Minibinder variants against a Chloroflexota acyl-CoA thioesterase

The target is an acyl-CoA thioesterase from Chloroflexota, a type of enzyme that hydrolyses acyl-CoA to a free acid and coenzyme A. The site spans helices, strands and nearby loops, and mixes aromatic and aliphatic side chains with polar and charged ones.

Target sequence: MPENQFKFYAPVKVRYNETDLQGHVNFIHYYAYFDVGLIEYMEEIRYGYETMLAEGADFLYAESHCEYKSSAKWPEVLRIYTRVAHMGRRSLRFGFKVRAESDQRLIAVGHIAAVTADKDTFEVRPIPERMRQAVERYEGA

The starting design is a helical minibinder of 74 residues: MSKLSPFEFFLMLLMMYKGEAALNYLKEHGGEMSKEEVKEAKDFMRKRRANMPRLTDEQYAELLAQLEKVEAAQ

In silico complex, binder last:
């Protein structure tokens, strides 16, 4: 019953100040959780975000979707399953699933469509070759 | 299926630490936010500063200043 498309997750502890008076996480904080998943995914594939920046590239986010299945609560630990679902020449689609660690309750499913760009000029550029190879090795196995 | 309003898209850029992109977004699309949403965005940034540790103080100040400009134009 593992996520057969996801090889990786990052753990996130819900912080009290991310919740409303009833203890539920406000939707916008799920994007902070996606950021954690994305950053840690890049380290997992051995092409860290700092390496991307050092090569002069960054992500520009073009589109996002999140479907909320249930709500996270404080003090839950969440698993932020993260993968690259599609990779074009100049674009990537990051896929996410969020589950509560304690009961594996599905909390959210989402994606972020990104293009790679020059970090200083914002001109769209090809995905750095080292990043492409790292993603292909990790996702292709 | 959830679709992000301009207000929500701006908040997403903040939470994912795209400070320059968020600033450019306000310059190009800030007028699509209601007066109430601009006030809420400023309030969110002030109340949640501690939740955005990778946003530099300079980026934070620039974003607030741009939100003030958007508000003044309404």
């Amino acid at each position: 019953m593992p996520e057969n498309q996801f090889k990786f997750y990052a753990p996130v502890k819900v912080r009290y100040n991310e919740t409303d008076l009833q203890g539920h996480v406000n939707f916008i904080h799920y994007y902070a959780y996606f950021d954690v998943g994305l950053i840690e995914y890049m380290e997992e594939i051995r092409y860290g975000y700092e390496t991307m920046l050092a090569e002069g590239a960054d992500f520009l986010y073009a589109e996002s979707h999140c479907e909320y299945k249930s709500s996270a609560k404080w003090p839950e630990v969440l698993r932020i399953y993260t993968r690259v679902a599609h990779m074009g020449r100049r674009s990537l689609r990051f896929g996410f699933k969020v589950r509560a660690e304690s009961d594996q309750r599905l909390i959210a499913v989402g994606h972020i469509a990104a293009v790679t760009a020059d970090k200083d000029t914002f001109e769209v550029r090809p995905i750095p070759e080292r990043m492409r190879q790292a993603v292909e090795r990790y996702e292709g196995a | 299926m959830s679709k992000l309003s301009p207000f929500e898209f701006f908040l997403m850029l903040l939470m994912m630490y795209k400070g320059e992109a968020a600033l450019n977004y306000l310059k190009e699309h800030g007028g699509e936010m209601s007066k109430e949403e601009v006030k809420e965005a400023k309030d969110f940034m002030r109340k949640r500063r501690a939740n955005m540790p990778r946003l530099t103080d300079e980026q934070y100040a620039e974003l607030l200043a741009q939100l003030e400009k958007v508000e003044a134009a309404q």

All structures and binding effects described here are computed, with none measured by experiment. Each design is made from the best design so far and compared with it.

Design 1. Problem: What does K18R do in the loop after the binder's first helix? Solution: The predicted effect is strongly negative. Binder K18 forms a salt bridge with target D58, hydrogen bonds to target Y49 and lies against target Y61, whereas the arginine variant cannot be placed reliably. Arginine keeps the charge, so the size and shape of lysine probably matter too.

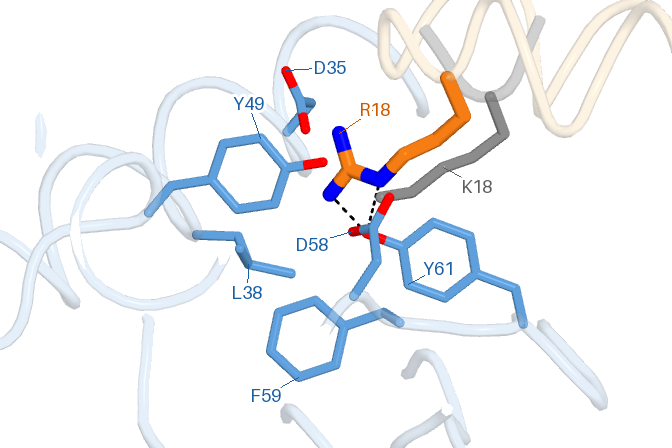
Binder edit K18R, with the old side chain in gray, the new one in orange and target residues, including Y49, D58 and Y61, in blue. In every panel, a dashed line is a polar contact in that particular model; the text follows the consensus of the predictions, so the two can differ.

Design 2. Problem: How does K18Y fare at the same position? Solution: Predicted affinity decreases sharply, and no convincing complex emerges. Tyrosine can form hydrogen bonds, but it cannot replace the salt bridge to target D58, and its rigid ring may fit poorly where a slender lysine lies.

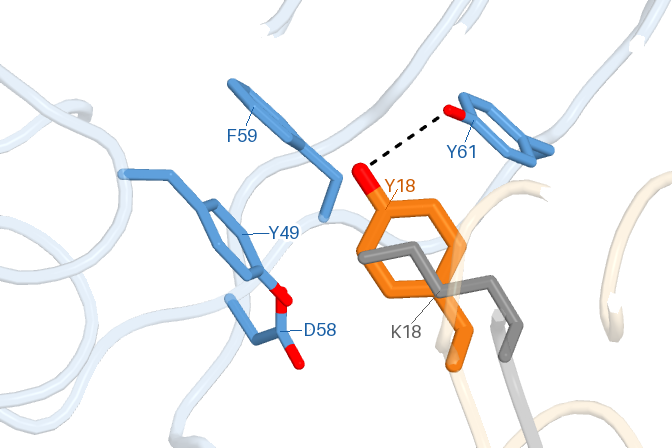
Binder edit K18Y beside target Y49, D58, F59 and Y61.

Design 3. Problem: What follows from L11Y+M12Q+E20A, across the binder's first two helices? Solution: This is expected to be a much weaker binder. Beforehand, binder L11, M12 and E20 rest against target I28, Y31 and F122, respectively; afterwards, the binding mode is uncertain. A bulkier residue at 11 and a polar one at 12 may disturb hydrophobic packing, but the edits cannot be judged separately.

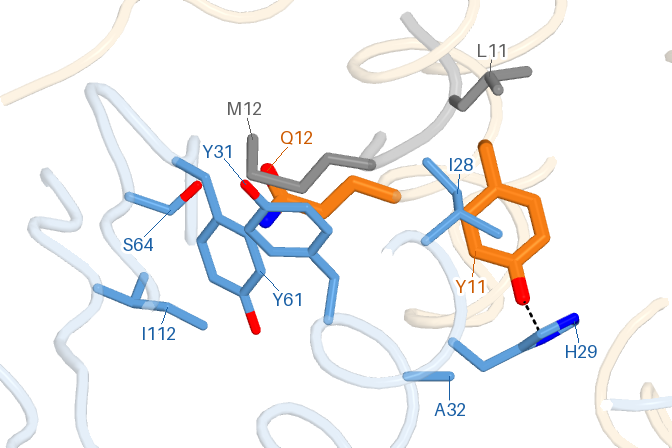
Binder edits L11Y+M12Q near target I28, H29, Y31 and A32.

Design 4. Problem: What is the effect of L4R in the binder's opening loop? Solution: It is predicted to be highly deleterious. Binder L4 sits against target Y31, and the variant has no dependable bound arrangement. A long, charged side chain may be costly to accommodate in this nonpolar contact.

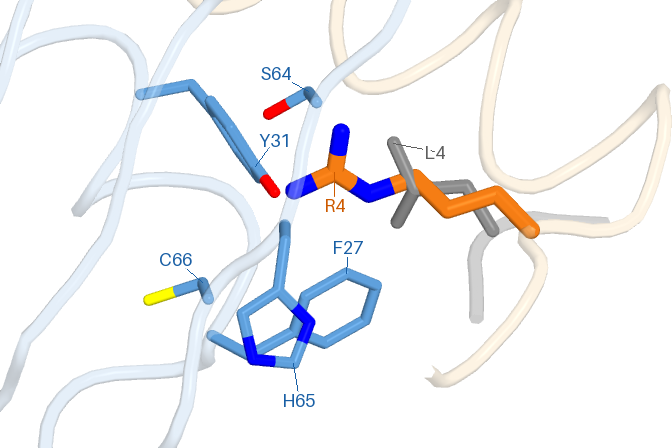
Binder edit L4R, overlaid on the earlier design's pose, near target F27, Y31 and S64.

Design 5. Problem: How does N51Y, in the loop after the binder's third helix, compare? Solution: Predicted affinity decreases greatly. Binder N51 hydrogen bonds to target N17, while the contacts of the tyrosine remain unresolved. The large ring plausibly cannot reproduce a polar contact made at such short reach.

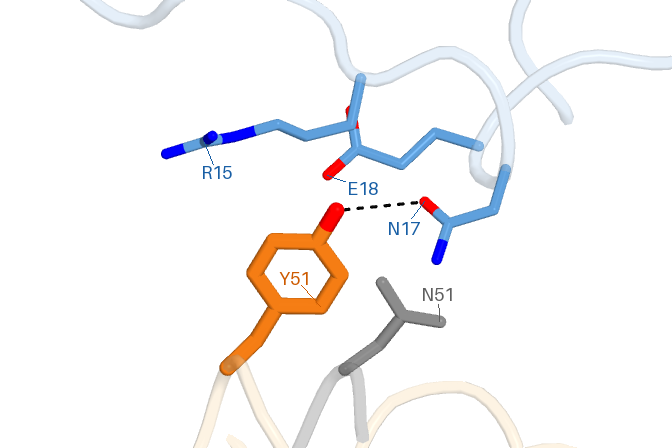
Binder edit N51Y with target R15, N17 and E18.

Design 6. Problem: What happens with N24K in the binder's second helix? Solution: The predicted effect is positive. Binder N24 only grazes target F122, whereas K24 settles against it, and binder E20 gives up its packing there. The methylene chain of lysine probably covers the aromatic ring better than a short amide does. N24K is carried forward.

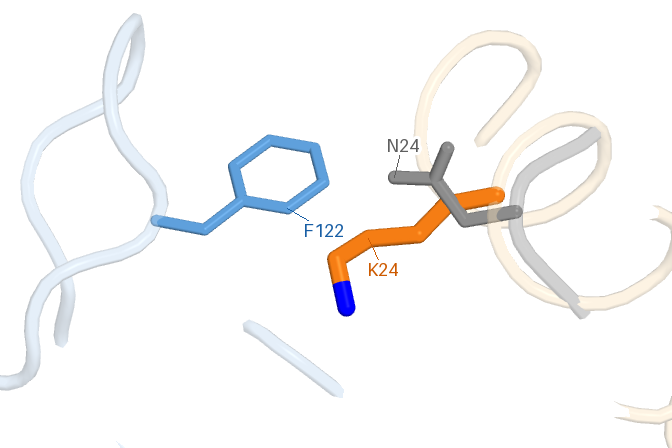
Binder edit N24K beside target F122.

Design 7. Problem: What does M16K+K24F+N51H do, spanning two binder helices and a loop? Solution: The combination is predicted to be strongly deleterious, leaving no reliable complex. In the best design so far, binder M16 nestles among target Y31, F34, D35, Y61 and I112, binder K24 meets target F122, and binder N51 contacts target N17 and H29. Burying a charge in the mostly hydrophobic pocket around binder M16 is a likely cost, though the other edits may contribute.

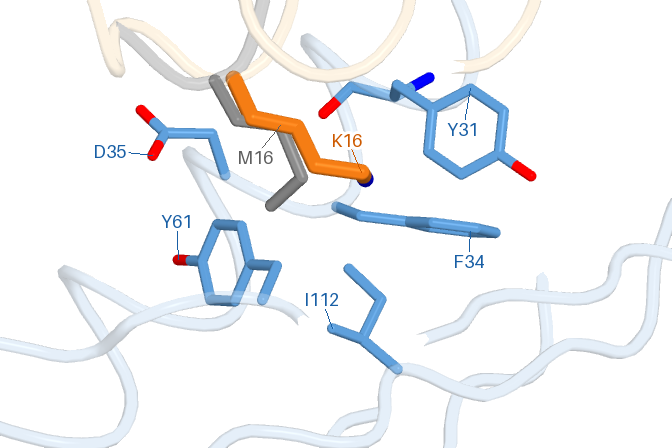
Binder edit M16K, overlaid on the earlier design's pose, among target Y31, F34, D35, Y61 and I112.

Design 8. Problem: How does M15E+Y17R+K18G fare, where the binder's first helix runs into a loop? Solution: A far weaker binder is expected. Before the edits, binder M15 covers target I28, Y31 and A32, binder Y17 leans on target D35, and binder K18 pairs with target D58. The variant's placement is uncertain. Adding a carboxylate to a nonpolar patch and removing the lysine could each hurt, but no single edit is isolated.

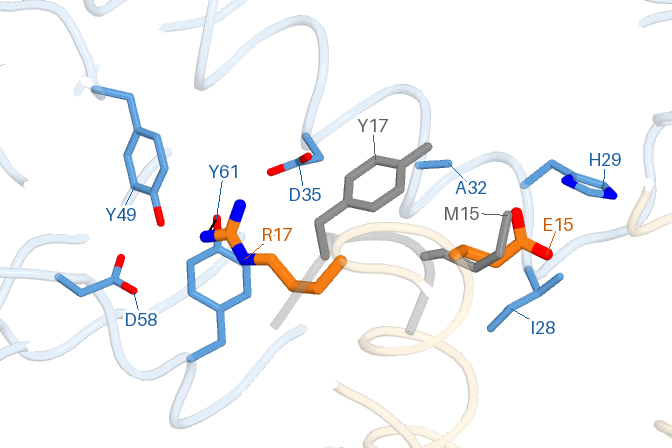
Binder edits M15E+Y17R near target I28, H29, A32 and D35.

Design 9. Problem: What comes of L4M in the binder's opening loop? Solution: Predicted affinity decreases. In the best design so far, binder L4 only brushes target Y31 and S64, while M4 makes fuller contact with both. The contacts therefore do not explain the loss, and leucine stays.

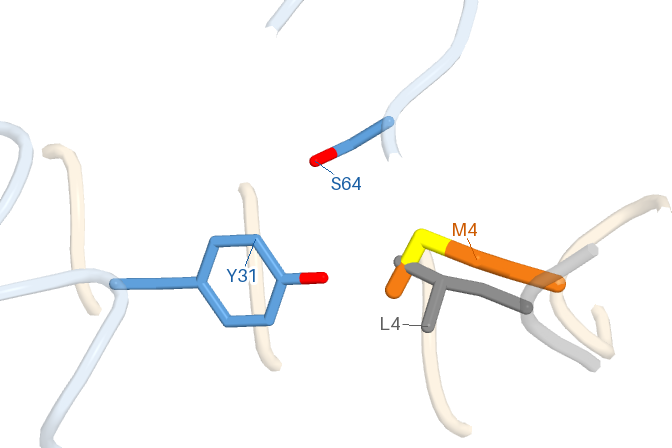
Binder edit L4M beside target Y31 and S64.

Design 10. Problem: What does F44Y do in the binder's third helix? Solution: It has a large negative predicted effect. Binder F44 lies against target I28, and with tyrosine no trustworthy complex is found. The only addition is a hydroxyl, which may crowd this nonpolar contact or be buried without a partner.

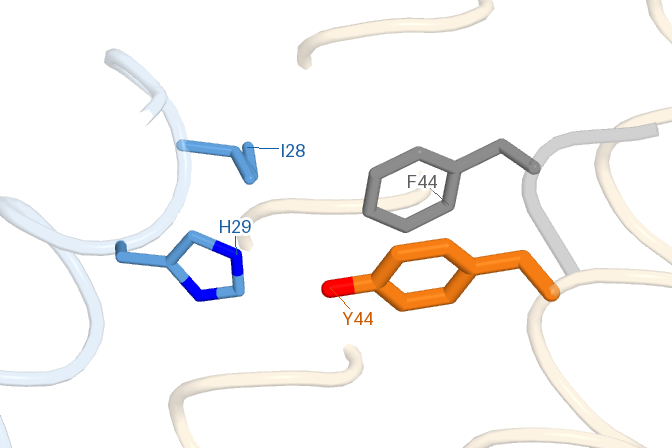
Binder edit F44Y with target I28 and H29.

Design 11. Problem: How does L11I+M12W+M15W, all in the binder's first helix, compare? Solution: Predicted affinity decreases steeply. The original side chains together cover target I28, Y31 and A32, whereas the variant has no well-defined position on the target. The replacements are still hydrophobic, which suggests a problem of shape or bulk, though it cannot be assigned to one edit.

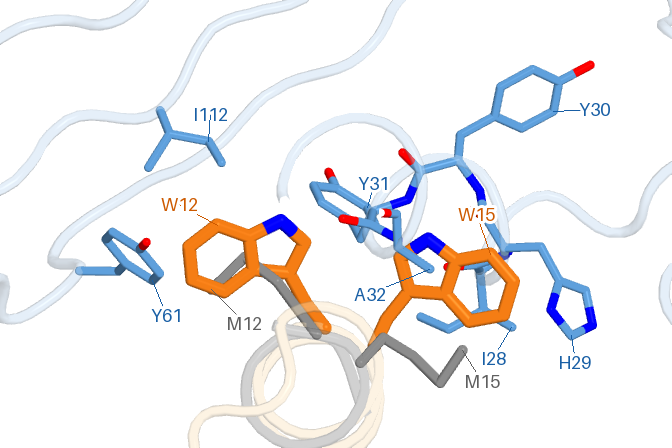
Binder edits M12W+M15W, overlaid on the earlier design's pose, near target I28, Y31, A32 and Y61.

Design 12. Problem: What follows from S2N+M15K+E20M, in the binder's opening loop and first two helices? Solution: The set is predicted to be very deleterious. Beforehand, binder S2 makes a backbone hydrogen bond to target H65, binder M15 rests on target I28, Y31 and A32, and binder E20 skims target F122. The new contacts cannot be established. As in design 8, a charge at binder position 15 is a plausible cause, but again other edits accompany it.

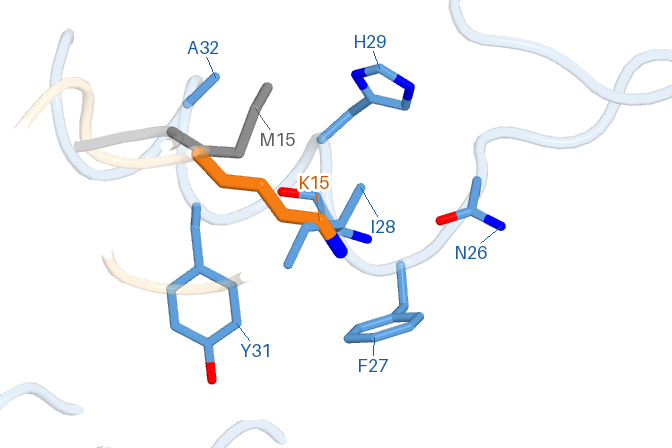
Binder edit M15K, overlaid on the earlier design's pose, near target I28, Y31 and A32.

Design 13. Problem: What is the effect of S2P near the binder's N terminus? Solution: This is expected to be a weaker binder. Serine and proline both make the backbone hydrogen bond to target H65, so the contacts offer no explanation. Proline may restrict the loop unfavorably, and serine is kept.

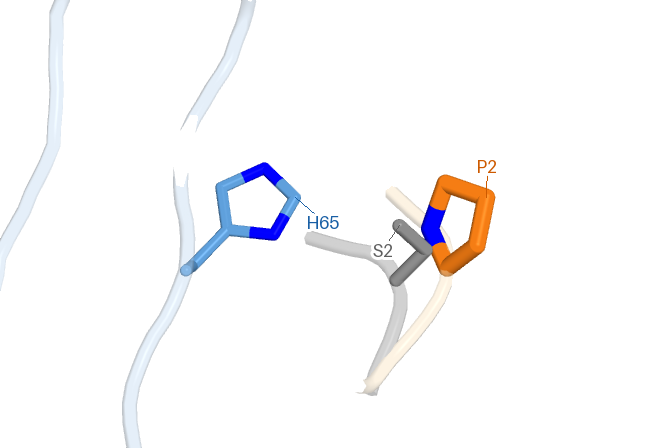
Binder edit S2P beside target H65.

Design 14. Problem: What happens with Y17N in the loop after the binder's first helix? Solution: Predicted affinity increases. Binder Y17 simply leans on target D35, whereas the asparagine hydrogen bonds to it, and a small amide donor probably suits that carboxylate better than a ring does. Elsewhere, binder K18 gains a hydrogen bond to the backbone of target F59, binder N51 gains one to target E18, and binder R48 meets target H29, while binder M15 loses its packing with target I28. Y17N joins N24K in the best design so far.

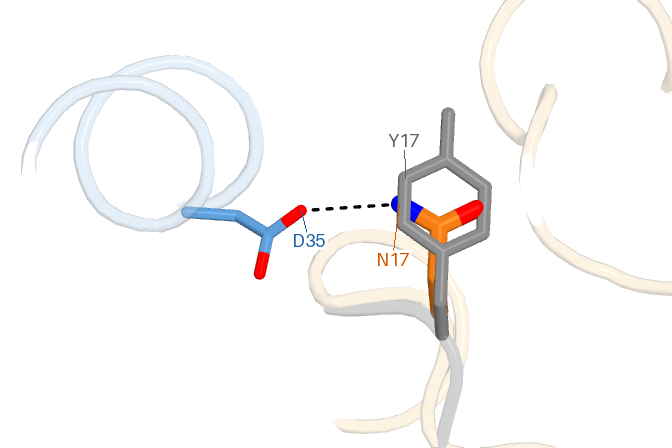
Binder edit Y17N beside target D35.

Design 15. Problem: How does L13F+K18I+R48N fare, in the binder's first helix, the following loop and the third helix? Solution: The predicted effect is severely negative, with no credible bound arrangement. Before the edits, binder L13 hardly reaches target Y61, and binder R48 contacts target H29 and the backbone of target N17. Isoleucine cannot make the polar bonds from binder K18 to target Y49, D58 and F59. That loss would fit designs 1 and 2, although it is not tested alone here.

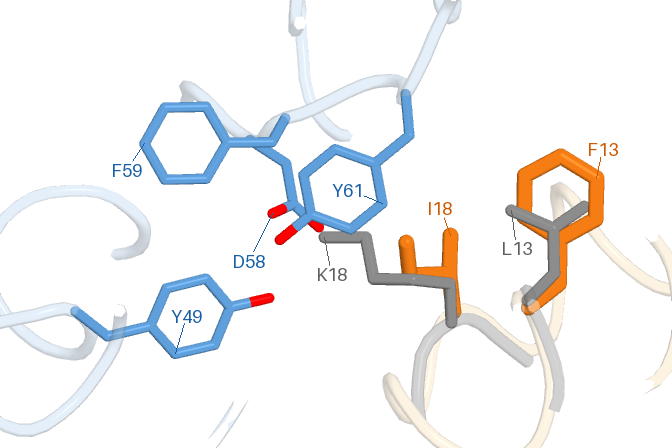
Binder edits L13F+K18I with target Y49, D58, F59 and Y61.

Design 16. Problem: What does A50W do in the loop after the binder's third helix? Solution: It is predicted to be roughly neutral. Binder A50 has only a glancing contact with target R15, while W50 lies against target N17. A large ring on this polar surface apparently adds little, and the edit is not kept.

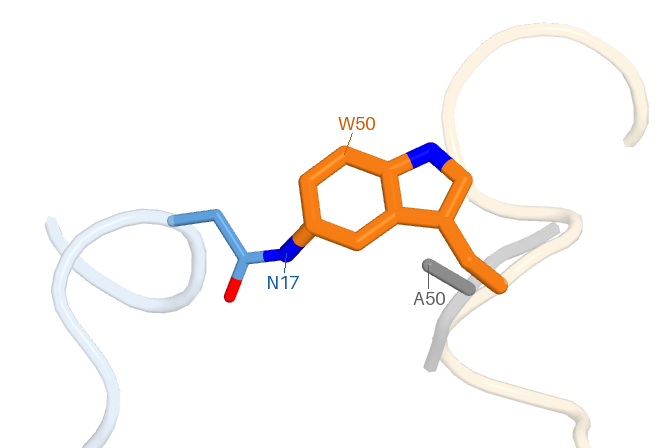
Binder edit A50W beside target N17.

Design 17. Problem: What comes of E20G+A21F+R48N in the binder's second and third helices? Solution: The combination is predicted to be beneficial. Binder A21 scarcely reaches target F122, whereas F21 sits against target L60. Binder G20 keeps only a trace of the contact that E20 has by now regained with target F122. Binder N48 loses the arginine's hydrogen bond to the backbone of target N17 and merely grazes target H29, and the bond from binder N51 to target E18 also goes. The new hydrophobic contact may outweigh these losses, but the credit belongs to the set, and all three edits are carried forward.

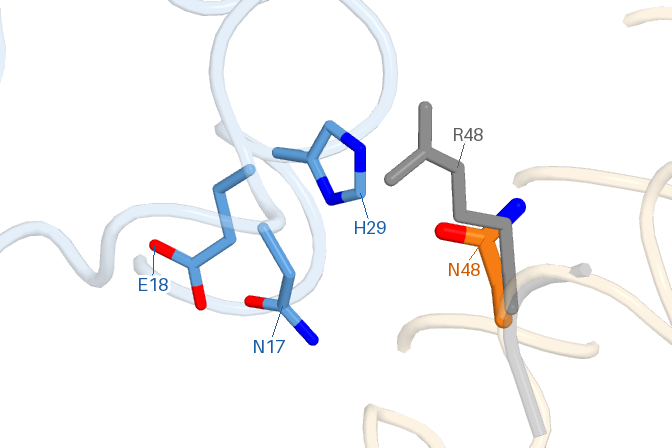
Binder edit R48N with target N17, E18 and H29.

Design 18. Problem: How does R54Y, in the loop after the binder's third helix, compare? Solution: Predicted affinity decreases. Binder R54 forms a salt bridge with target D35 and lies along target I39, while Y54 makes no lasting contact. Binder L4, K18 and N51 gain contacts with target Y31, F59 and N17, respectively, and binder M15 loses its contact with target H29. The gains apparently do not make up for the missing charge pair, so arginine stays.

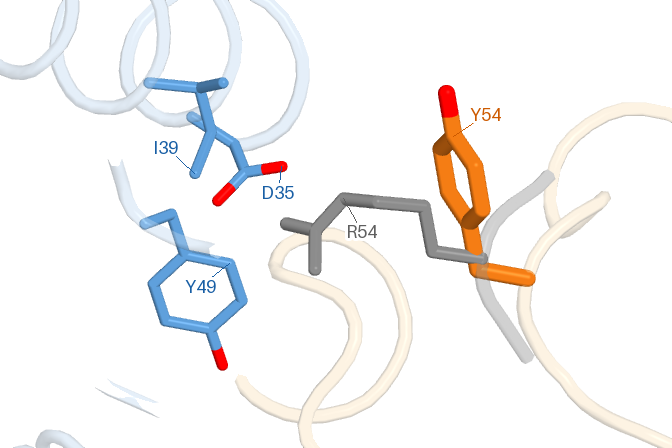
Binder edit R54Y with target D35, I39 and Y49.

The best design overall is design 17, which carries Y17N+E20G+A21F+N24K+R48N. It is expected to be a much stronger binder than the starting design, and its interface is modelled with confidence.

Final sequence: MSKLSPFEFFLMLLMMNKGGFALKYLKEHGGEMSKEEVKEAKDFMRKNRANMPRLTDEQYAELLAQLEKVEAAQ

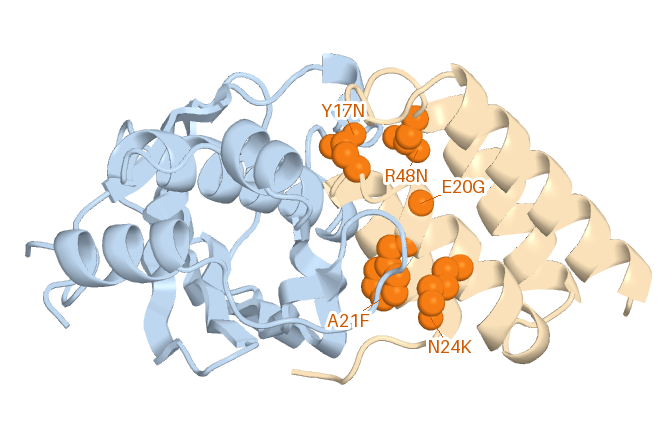
The whole final complex, with the target in pale blue, the binder in pale orange and the side chains that differ from the start as orange spheres.

What does this target want from a binder? The predictions favor a hydrophobic core of medium-sized side chains on the first helix. Binder L11 meets target I28, binder M12 meets target Y31, binder M15 covers target H29, Y31 and A32, and binder M16 sits among target Y31, F34, D35, Y61 and I112. Binder F44 joins them at target I28. Around this core, binder M1, E8 and F9 touch target H65, F27 and A62, though no edit tests them.

At the target's acidic residues, the predictions favor closely matched partners: lysine at binder position 18 for target D58 and nearby Y49 and F59, and asparagine at binder position 17 with arginine at 54 for target D35. On the second helix they favor a long side chain, binder K24, against target F122, and possibly an aromatic one, binder F21, against target L60, although that edit is only seen alongside others.

The predictions argue against replacing binder K18, even with arginine, against tyrosine at binder positions 44, 51 or 54, and against proline at 2 or arginine or methionine at 4. Combined edits also suggest keeping charge and bulky rings out of the first helix's core positions. Extra contact alone, as with L4M and A50W, is not enough to raise predicted affinity.